Client: The target is the IIA component of a PTS family glucose porter from Actinomycetota, and the binder is a nanobody.

Target sequence: MSLTVRAPAAGRVVALDDVPDPVFSGRLIGPGLAIDPNRTGREGSDTAALAPITGTLSKIHPHAYVIVSPEGRAVLVHLGVDTVELDGRGFTVRVAAGDRIRAGDPVISWSPARIEAGGRSPFVPVIALDAKEEALTLPPAGTILAAGDAACTWA

Starting nanobody: EVQLVESGGRLVRTGGSLRLSCAASGRGFGRYFFGWFRQAPGKEREVVAAIGRPAGTTWHADFVKGRFTISRDNAKNTVYLQMNSLKPEDTAVYYCAAVRLTYDDSIYKAYWGQGTQVTVSS

A model of the two together, with the target as the first chain:
């Protein structure tokens, strides 16, 4: 009954402890990992943030989304830190709440490089909401992932 | 929309025990994630423990594992941190935090208490 959580962005795995937001680094909403995303192309080049699991899109905002598996397990993806403050600027939503989504489907187009150039961390927390820490098998910090790669396993 | 008030911090001897309480006022206690953080003088704030909603899976930092236990009482709208085998290194201001996922553009909101001082003497 293991659930594979796939990388929503290409980049380097970082520990949640290194995310500059105590909600994420403090595991307040669950355990998980973060990705320090590649800065693809020139500043301003967009890339797609992908669905980490197959399921239903339960929450969608320009900077963050939640997908719930058929068995009720929820994964939050947050694009950058404090990016709610941008009011959707730099993000293009490709899906709607309630949509059925497959792992690897594009959800939001954005630019990690543009976020960083604007003075915000582009880190991408990937959170297993309500999960037990021991239910996750996480990759070592420093692991390089392509978008869509298996990032962790949720037992 | 939730207010958090910590209590229970005081001076205790090394090896002692202490229970911190975090009273949450407002609606929807069962929808919140909660955690305890601490900050010693001159140090960064660090997470101590977290508890999920509403049945609440728990997580504890390695430096307190086996000594501290987070819990929640949904009927009393209160979160606890049971602290046993206290050490001088545990001296800090302890903060309660709550997080709720939202339906607006922020996707989550976090709330912090004012803190309660714990001092562990040798």
């Amino acid at each position: 009954m293991s659930l594979t959580v796939r990388a929503p962005a290409a980049g380097r795995v970082v520990a949640l402890d290194d995310v500059p937001d105590p909600v994420f680094s403090g595991r307040l909403i669950g355990p998980g990992l973060a990705i320090d995303p590649n800065r693809t192309g020139r500043e301003g080049s967009d890339t797609a943030a992908l669905a980490p699991i197959t399921g239903t899109l339960s929450k969608i905002h320009p900077h963050a989304y939640v997908i719930v598996s058929p068995e009720g397990r929820a994964v939050l993806v947050h694009l950058g830190v404090d990016t709610v403050e941008l009011d959707g600027r730099g993000f293009t939503v490709r899906v709607a709440a309630g949509d059925r989504i497959r792992a690897g489907d594009p959800v939001i187009s954005w630019s990690p490089a543009r976020i960083e150039a604007g003075g915000r961390s582009p880190f991408v927390p990937v959170i297993a909401l309500d999960a037990k820490e021991e239910a996750l098998t996480l990759p070592p910090a420093g692991t390089i992932l392509a978008a869509g790669d298996a990032a962790c396993t949720w037992a | 929309e939730v207010q958090l008030v910590e209590s229970g911090g005081r001076l205790v001897r090394t090896g002692g025990s202490l229970r911190l309480s975090c009273a949450a006022s407002g609606r929807g206690f069962g929808r919140y994630f909660f955690g305890w953080f601490r900050q010693a003088p001159g140090k960064e704030r660090e997470v101590v423990a977290a508890i999920g909603r509403p049945a609440g899976t728990t997580w504890h930092a390695d430096f307190v594992k086996g000594r501290f236990t987070i819990s929640r009482d949904n009927a009393k709208n209160t979160v606890y941190l049971q602290m046993n085998s206290l050490k001088p290194e545990d001296t800090a201001v302890y903060y309660c935090a709550a997080v709720r996922l939202t339906y607006d553009d922020s996707i989550y909101k976090a709330y912090w208490g004012q803190g309660t001082q714990v001092t562990v003497s040798s």

What does the site look like?

Consultant: It has a hydrophobic patch around target P22, V23, F24, L28 and I29, a strand surface carrying K59, H61, A64 and L76, and a charged stretch at D130, K132 and E133. The nanobody's CDR1, framework and CDR3 share the patch, CDR3 covers the strands, and CDR2 meets the charged stretch. Numbering is sequential along each chain, not an antibody scheme. All structures and binding outcomes here are computed predictions, not measurements.

Client: Step 1 swaps A50→Y, S106→T and Y108→N. Binder A50 grazes target G26 to L28, S106 grazes target H63 and V84, and Y108 hydrogen-bonds to target D21 while resting on V23 and F24. Is this favourable for binding?

Consultant: Strongly unfavourable, by prediction, so the start remains the working design. No reliable pose emerges to show new contacts. Crowding at position 50 or losing the ring at 108 could be responsible, but the swaps aren't separated.

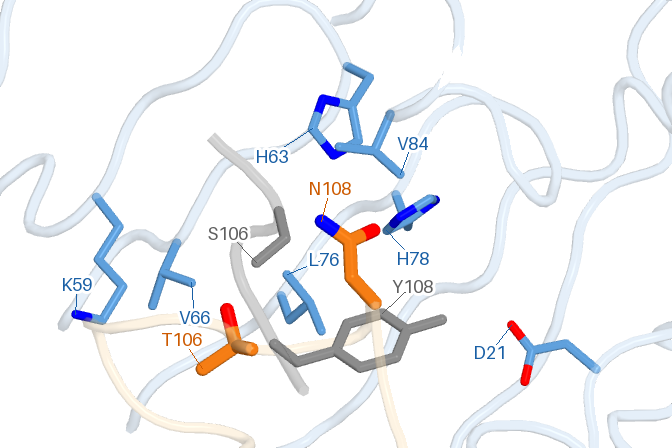
Y108→N and S106→T laid onto the earlier pose near target D21, H63 and V84, with old side chains gray, new ones orange and target residues blue. Only one of the repeated predictions is pictured each time, with dashes for its possible hydrogen bonds; the text goes by what most predictions agree on, which may be fewer bonds.

Client: Step 2 makes T57→L, D104→I and Y108→R. Binder T57 hydrogen-bonds to the backbone of target D130 and touches K132, D104 bonds through its backbone to target H61, and Y108 meets target D21, V23 and F24. Would binding be weaker or stronger?

Consultant: Much weaker, most likely, and the swaps are dropped. Again the predicted pose is too uncertain to read. Arginine may be a poor fit beside the hydrophobic patch, though either other swap could contribute.

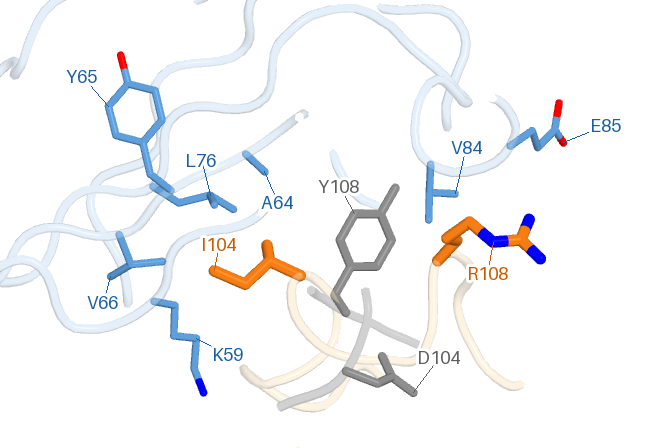
Y108→R and D104→I laid onto the earlier pose near target K59, A64, L76 and V84.

Client: Step 3 pairs T57→A with D105→R. Binder T57 contacts target D130 and K132, while D105 sits near the similarly charged target D87. Does that improve, impair or maintain binding?

Consultant: It likely improves predicted binding, and this becomes the working design. Binder A57 gives up the hydrogen bond but still touches target K132, and R105 lightly brushes target H61, H63, V84 and D87. Relief of repulsion between the two aspartates is plausible, although neither swap is tested alone.

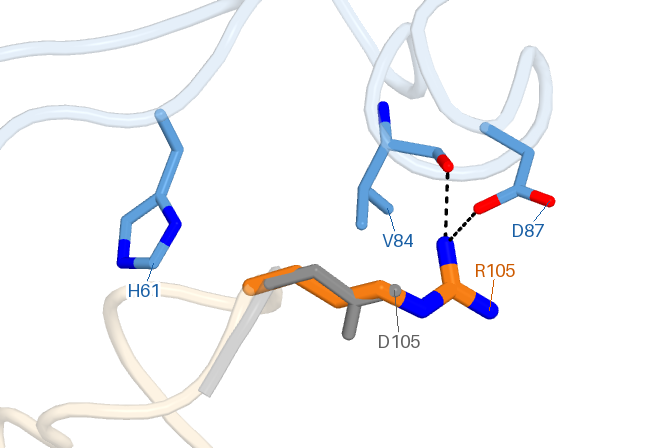
D105→R beside target H61, V84 and D87.

Client: Step 4 is G56→D in CDR2, where the glycine has no lasting contact with the target. Is binding enhanced?

Consultant: Yes, enhanced in the prediction, and the swap is kept. Binder D56 lies against target K132 and forms a salt bridge, which probably explains the gain. Its neighbours adjust too: binder P54 and A57 now rest on target D130, and A50 shifts from target L28 to R27.

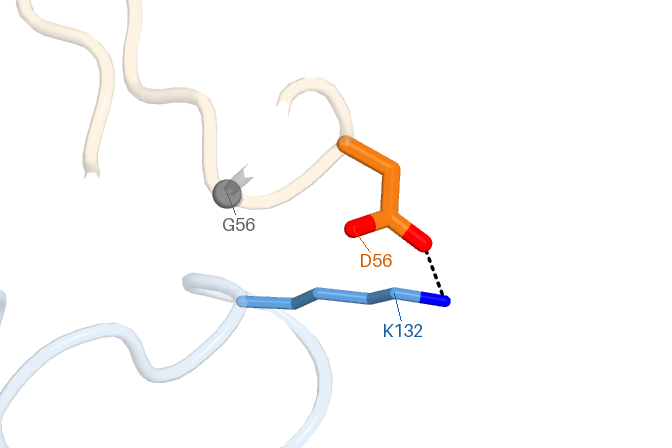
G56→D beside target K132, with the old binder laid onto the new pose.

Client: Step 5 combines T58→Y and I107→Q. Binder T58 only skims target E133, whereas I107 nestles against target K59, H61 and A64. Is that an improvement?

Consultant: No, a predicted regression, so neither is kept. Binder Y58 still only skims target E133, and Q107 lies against target H61, A64 and L76. The likelier cost is putting a polar amide on a largely nonpolar surface with no hydrogen bond to compensate.

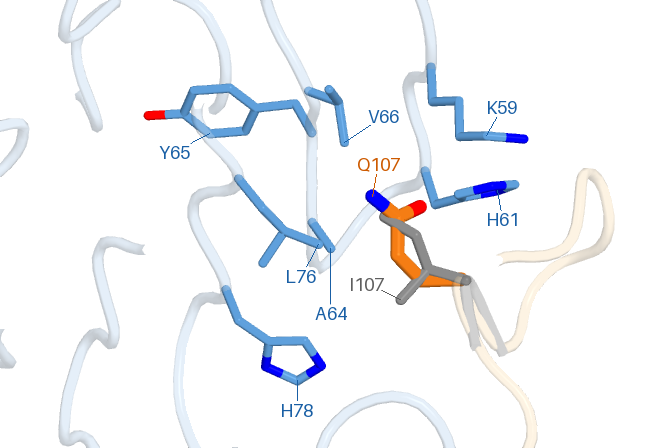
I107→Q among target K59, H61, A64 and L76.

Client: Step 6 is A50→M alone. The alanine currently rests against target R27. Favourable or unfavourable?

Consultant: Very unfavourable, as modelled, so alanine stays. Binder M50 reaches target G26 and L28, but F33 and R53 stop packing against target D130, and R53 loses its backbone hydrogen bond there. The longer side chain seems to wedge the surfaces out of register.

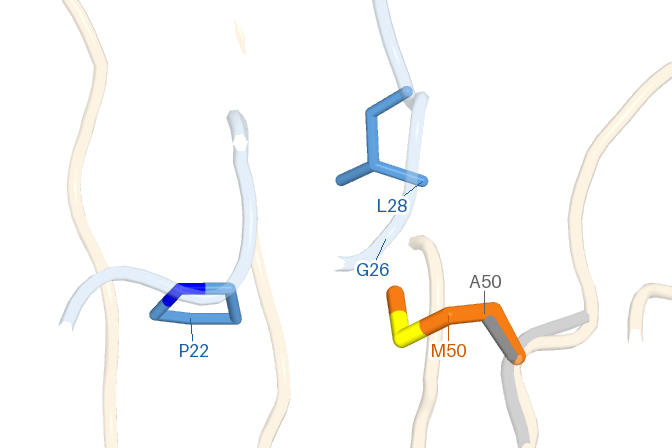
A50→M near target P22, G26 and L28, with the old binder laid onto the new pose.

Client: Step 7 makes F34→Y, R53→I and R105→Q. Binder F34 grazes target L28. Binder R53 holds target D130 by a salt bridge, packing and a backbone hydrogen bond. Binder R105 now bridges to target D87, touches V84 and makes a backbone bond to H63. Weaker or stronger?

Consultant: Far weaker is the expectation, and the working design stands. Binder Y34 still grazes target L28, and I53 keeps the packing and backbone bond, but Q105 only brushes its neighbours. Both salt bridges are gone, which probably matters against these acidic target residues, though this step can't divide the blame.

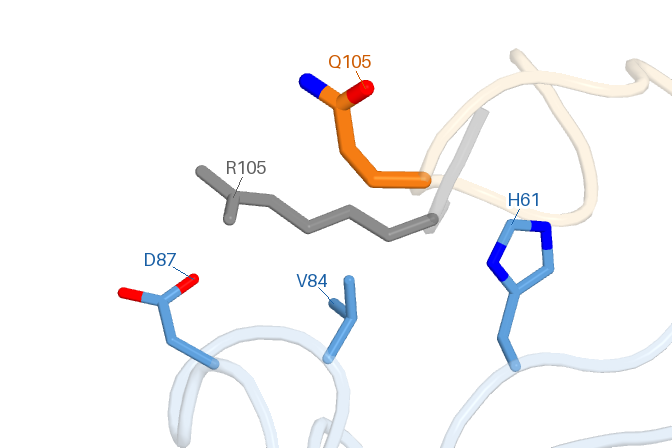
R105→Q beside target H61, V84 and D87.

Client: Step 8 brings A57→V, R100→E and A110→D. Binder A57 rests on target D130, R100 has no stable partner, and A110 just reaches target V23. What is your estimate?

Consultant: It likely maintains predicted binding, and nothing is carried forward. Binder V57 adds contact with target K132, D110 settles against target V23, and E100 remains unengaged. Binder F33 and R53 lose some contact with target D130, so gains and losses may cancel.

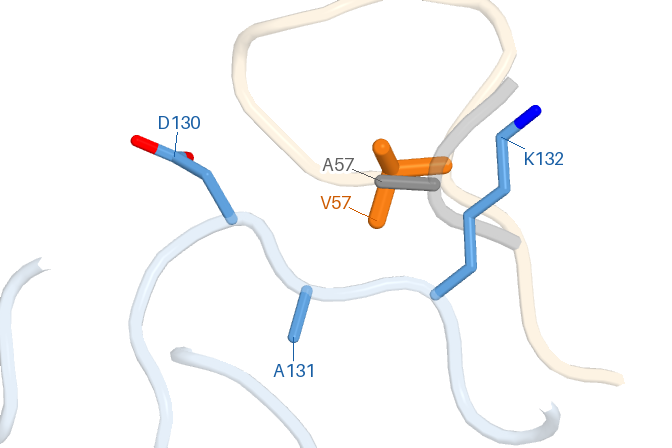
A57→V beside target D130, A131 and K132.

Client: Step 9 pairs P54→S with R105→T. Binder P54 leans on target D130, and R105 engages target H63, V84 and D87. Is binding enhanced?

Consultant: No, essentially unaltered in the prediction, so the working design stays. Both new residues make only glancing contact, and the salt bridge to target D87 disappears. That suggests avoiding an acid at binder position 105 matters more than having arginine, and it casts suspicion on R53→I in step 7.

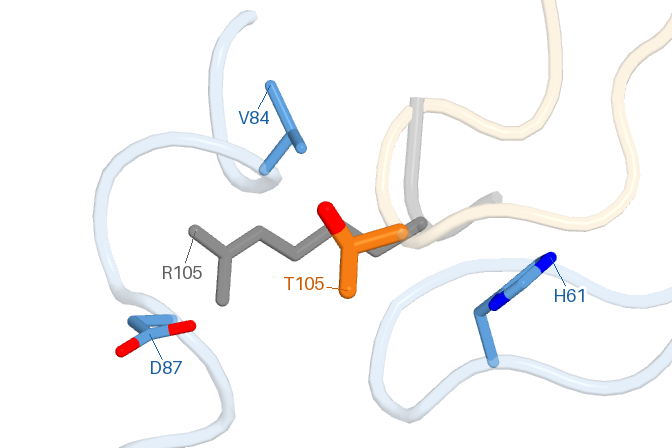
R105→T beside target H61, V84 and D87.

Client: Step 10 makes R53→H, A57→W and S106→T. Binder R53 and A57 both contact target D130, and S106 skims target H63 and V84. Does this represent an improvement?

Consultant: No, a large computed regression, and it is set aside. Binder H53 has no lasting contact, while F33 and P54 also let go of target D130. Binder W57 lies on target G30 and K132, and T106 engages target H61, H63 and A64. These additions apparently cannot replace the hold on D130.

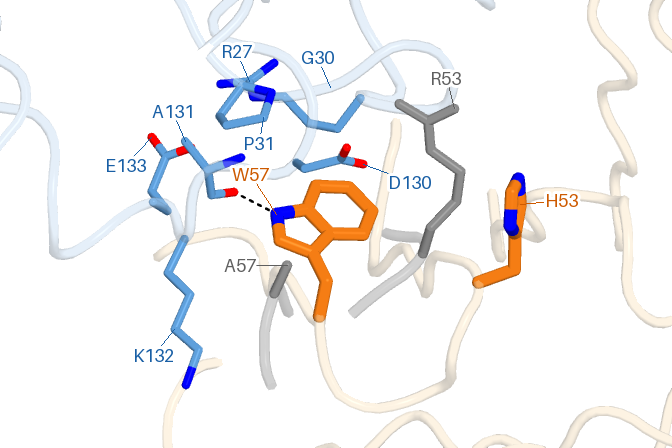
A57→W and R53→H near target G30, D130 and K132.

Client: Step 11 combines A57→R, W59→R and D104→E. Binder A57 touches target D130, W59 lies across target R27 and E133, and D104 has its backbone bond to target H61. Does it improve, impair or maintain binding?

Consultant: It likely improves binding, as modelled, and all three join the working design. Binder R57 hydrogen-bonds to the backbone of target D130 and extends along A131 and K132. Binder R59 forms a salt bridge with target E133, E104 keeps the backbone bond, and Y103 gains a hydrogen bond to target K59. The new polar contacts seem to outweigh having arginines near the positive target K132 and R27, but no single swap can take the credit.

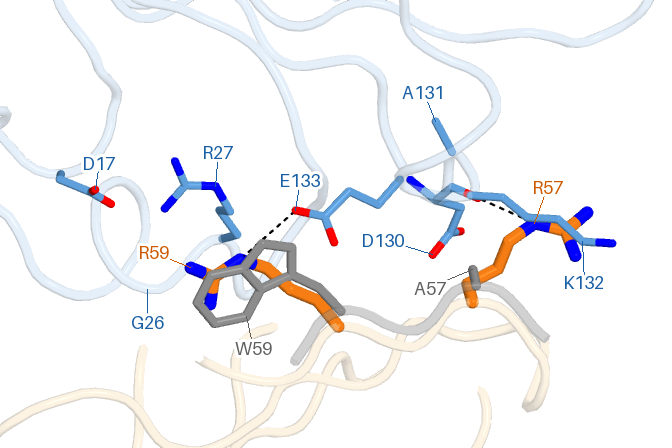
A57→R and W59→R near target R27, D130, K132 and E133.

Client: Step 12 is D56→E. The aspartate has a salt bridge with target K132. Is the swap favourable or unfavourable?

Consultant: Neither; the prediction looks neutral, and aspartate stays. Binder E56 hardly reaches target K132, but binder R57 also ceases to sit near that lysine's charge. A lost attraction and a relieved repulsion may balance.

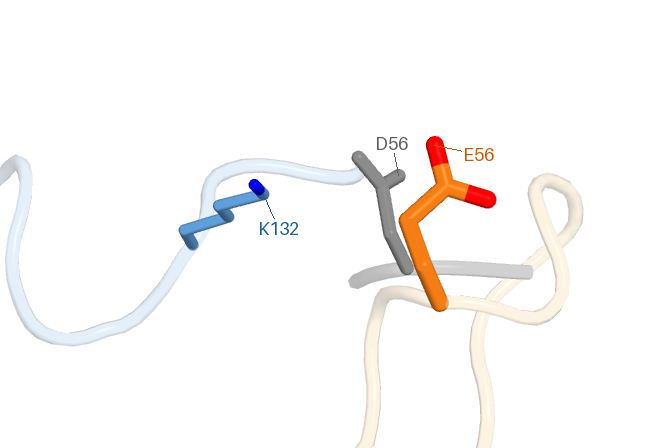
D56→E beside target K132.

Client: Step 13 is I107→M. The isoleucine sits against target K59, H61, A64, Y65 and L76. Would it bind more weakly or more strongly?

Consultant: Probably neither; predicted binding is roughly equal, so isoleucine remains. Methionine keeps those contacts and adds target V66, while binder R59 loses its bridge to target E133. This surface appears to accept different hydrophobic shapes of similar size.

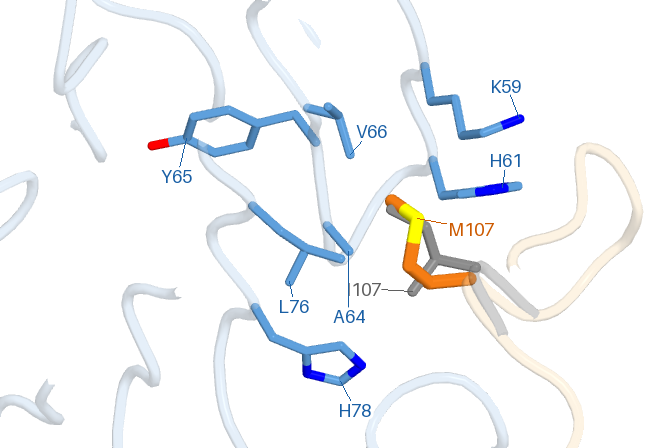
I107→M among target K59, H61, A64, V66 and L76.

Client: Step 14 is G52→Y, at a CDR2 glycine that just brushes target D130. Is binding enhanced?

Consultant: No, sharply diminished in the prediction, so glycine stays. Binder Y52 hydrogen-bonds to the backbone of target R27 and presses on R27 and L28. However, binder F33 loses its packing and R53 its backbone bond at target D130. The ring probably displaces the loop from a better position.

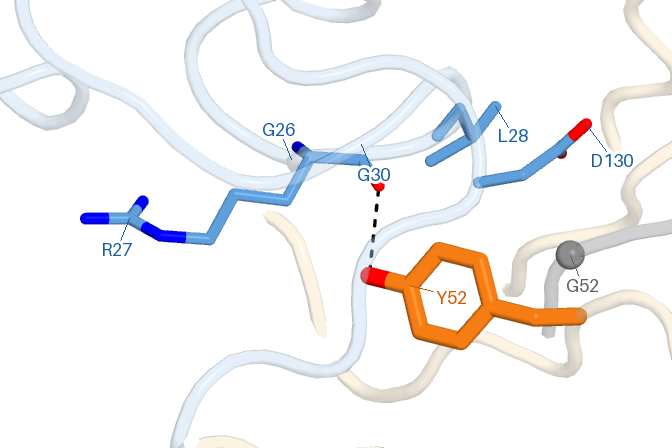
G52→Y near target R27, L28 and D130.

Client: Step 15 takes A50→Y by itself. The alanine now touches target L28. Is that an improvement?

Consultant: No, a severe predicted regression, and it is dropped. Binder Y50 lies against target R27 and L28, and the contacts alone don't explain the fall. Taken with methionine, it suggests there is little room here, and this swap may have contributed in step 1.

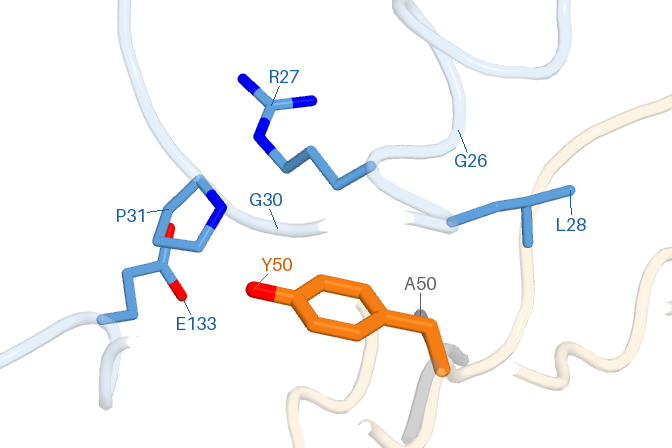
A50→Y near target G26, R27 and L28.

Client: Step 16 makes Y103→L, I107→L and Y108→V. Binder Y103 hydrogen-bonds to target K59, I107 covers the strand surface, and Y108 bonds to target D21 while touching V23 and F24. What is your estimate?

Consultant: It likely maintains computed binding, leaving the working design unchanged. Binder L103 still touches target K59, L107 adds target V66, and V108 only grazes the hydrophobic patch. Both tyrosine hydrogen bonds vanish, so they may be dispensable, or offset by new packing, including binder L101 on target L129.

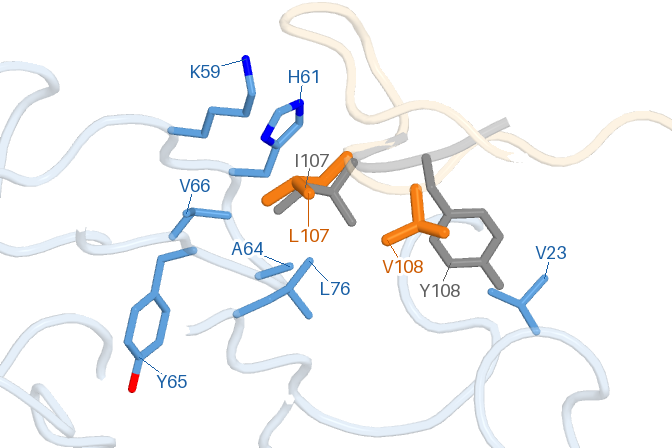
I107→L and Y108→V near target V23, K59, V66 and L76.

Client: Which design comes out best overall?

Consultant: The one from step 11, which has a confident modelled interface and is predicted to bind far better than the start. It carries G56→D, T57→R, W59→R, D104→E and D105→R.

Its sequence: EVQLVESGGRLVRTGGSLRLSCAASGRGFGRYFFGWFRQAPGKEREVVAAIGRPADRTRHADFVKGRFTISRDNAKNTVYLQMNSLKPEDTAVYYCAAVRLTYERSIYKAYWGQGTQVTVSS

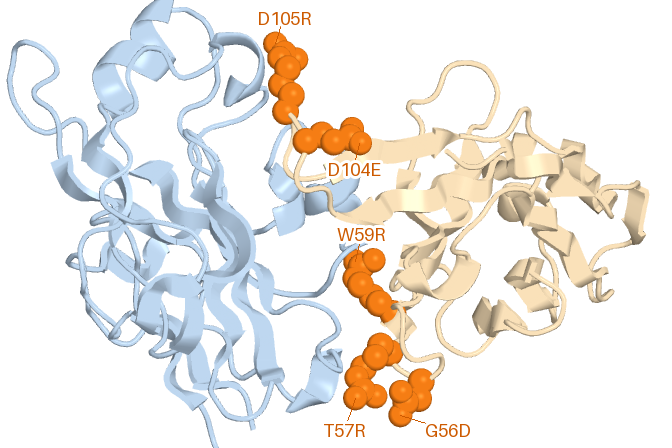
The whole final complex, with the target pale blue, the binder pale orange and side chains that differ from the start as orange spheres.

Client: So what does this target want from a binder?

Consultant: The predictions favour a CDR2 matched to the charged stretch: binder R53 on target D130, D56 by target K132, R57 along the neighbouring backbone, and R59 by target E133. Both variants replacing R53 fare much worse, though each includes other swaps. Binder F33, F37 and V99 cover the hydrophobic patch, but are never varied.

In CDR3, they favour a hydrophobic side chain at 107, whether isoleucine, methionine or leucine, and a non-acidic one at 105, facing target D87. Position 108 appears to accept tyrosine or valine, while asparagine or arginine there, like glutamine at 107, occurs only in poorer combinations. The clearest thing to avoid is bulk at binder positions 50 and 52, where alanine and glycine seem to let CDR2 sit close to the target.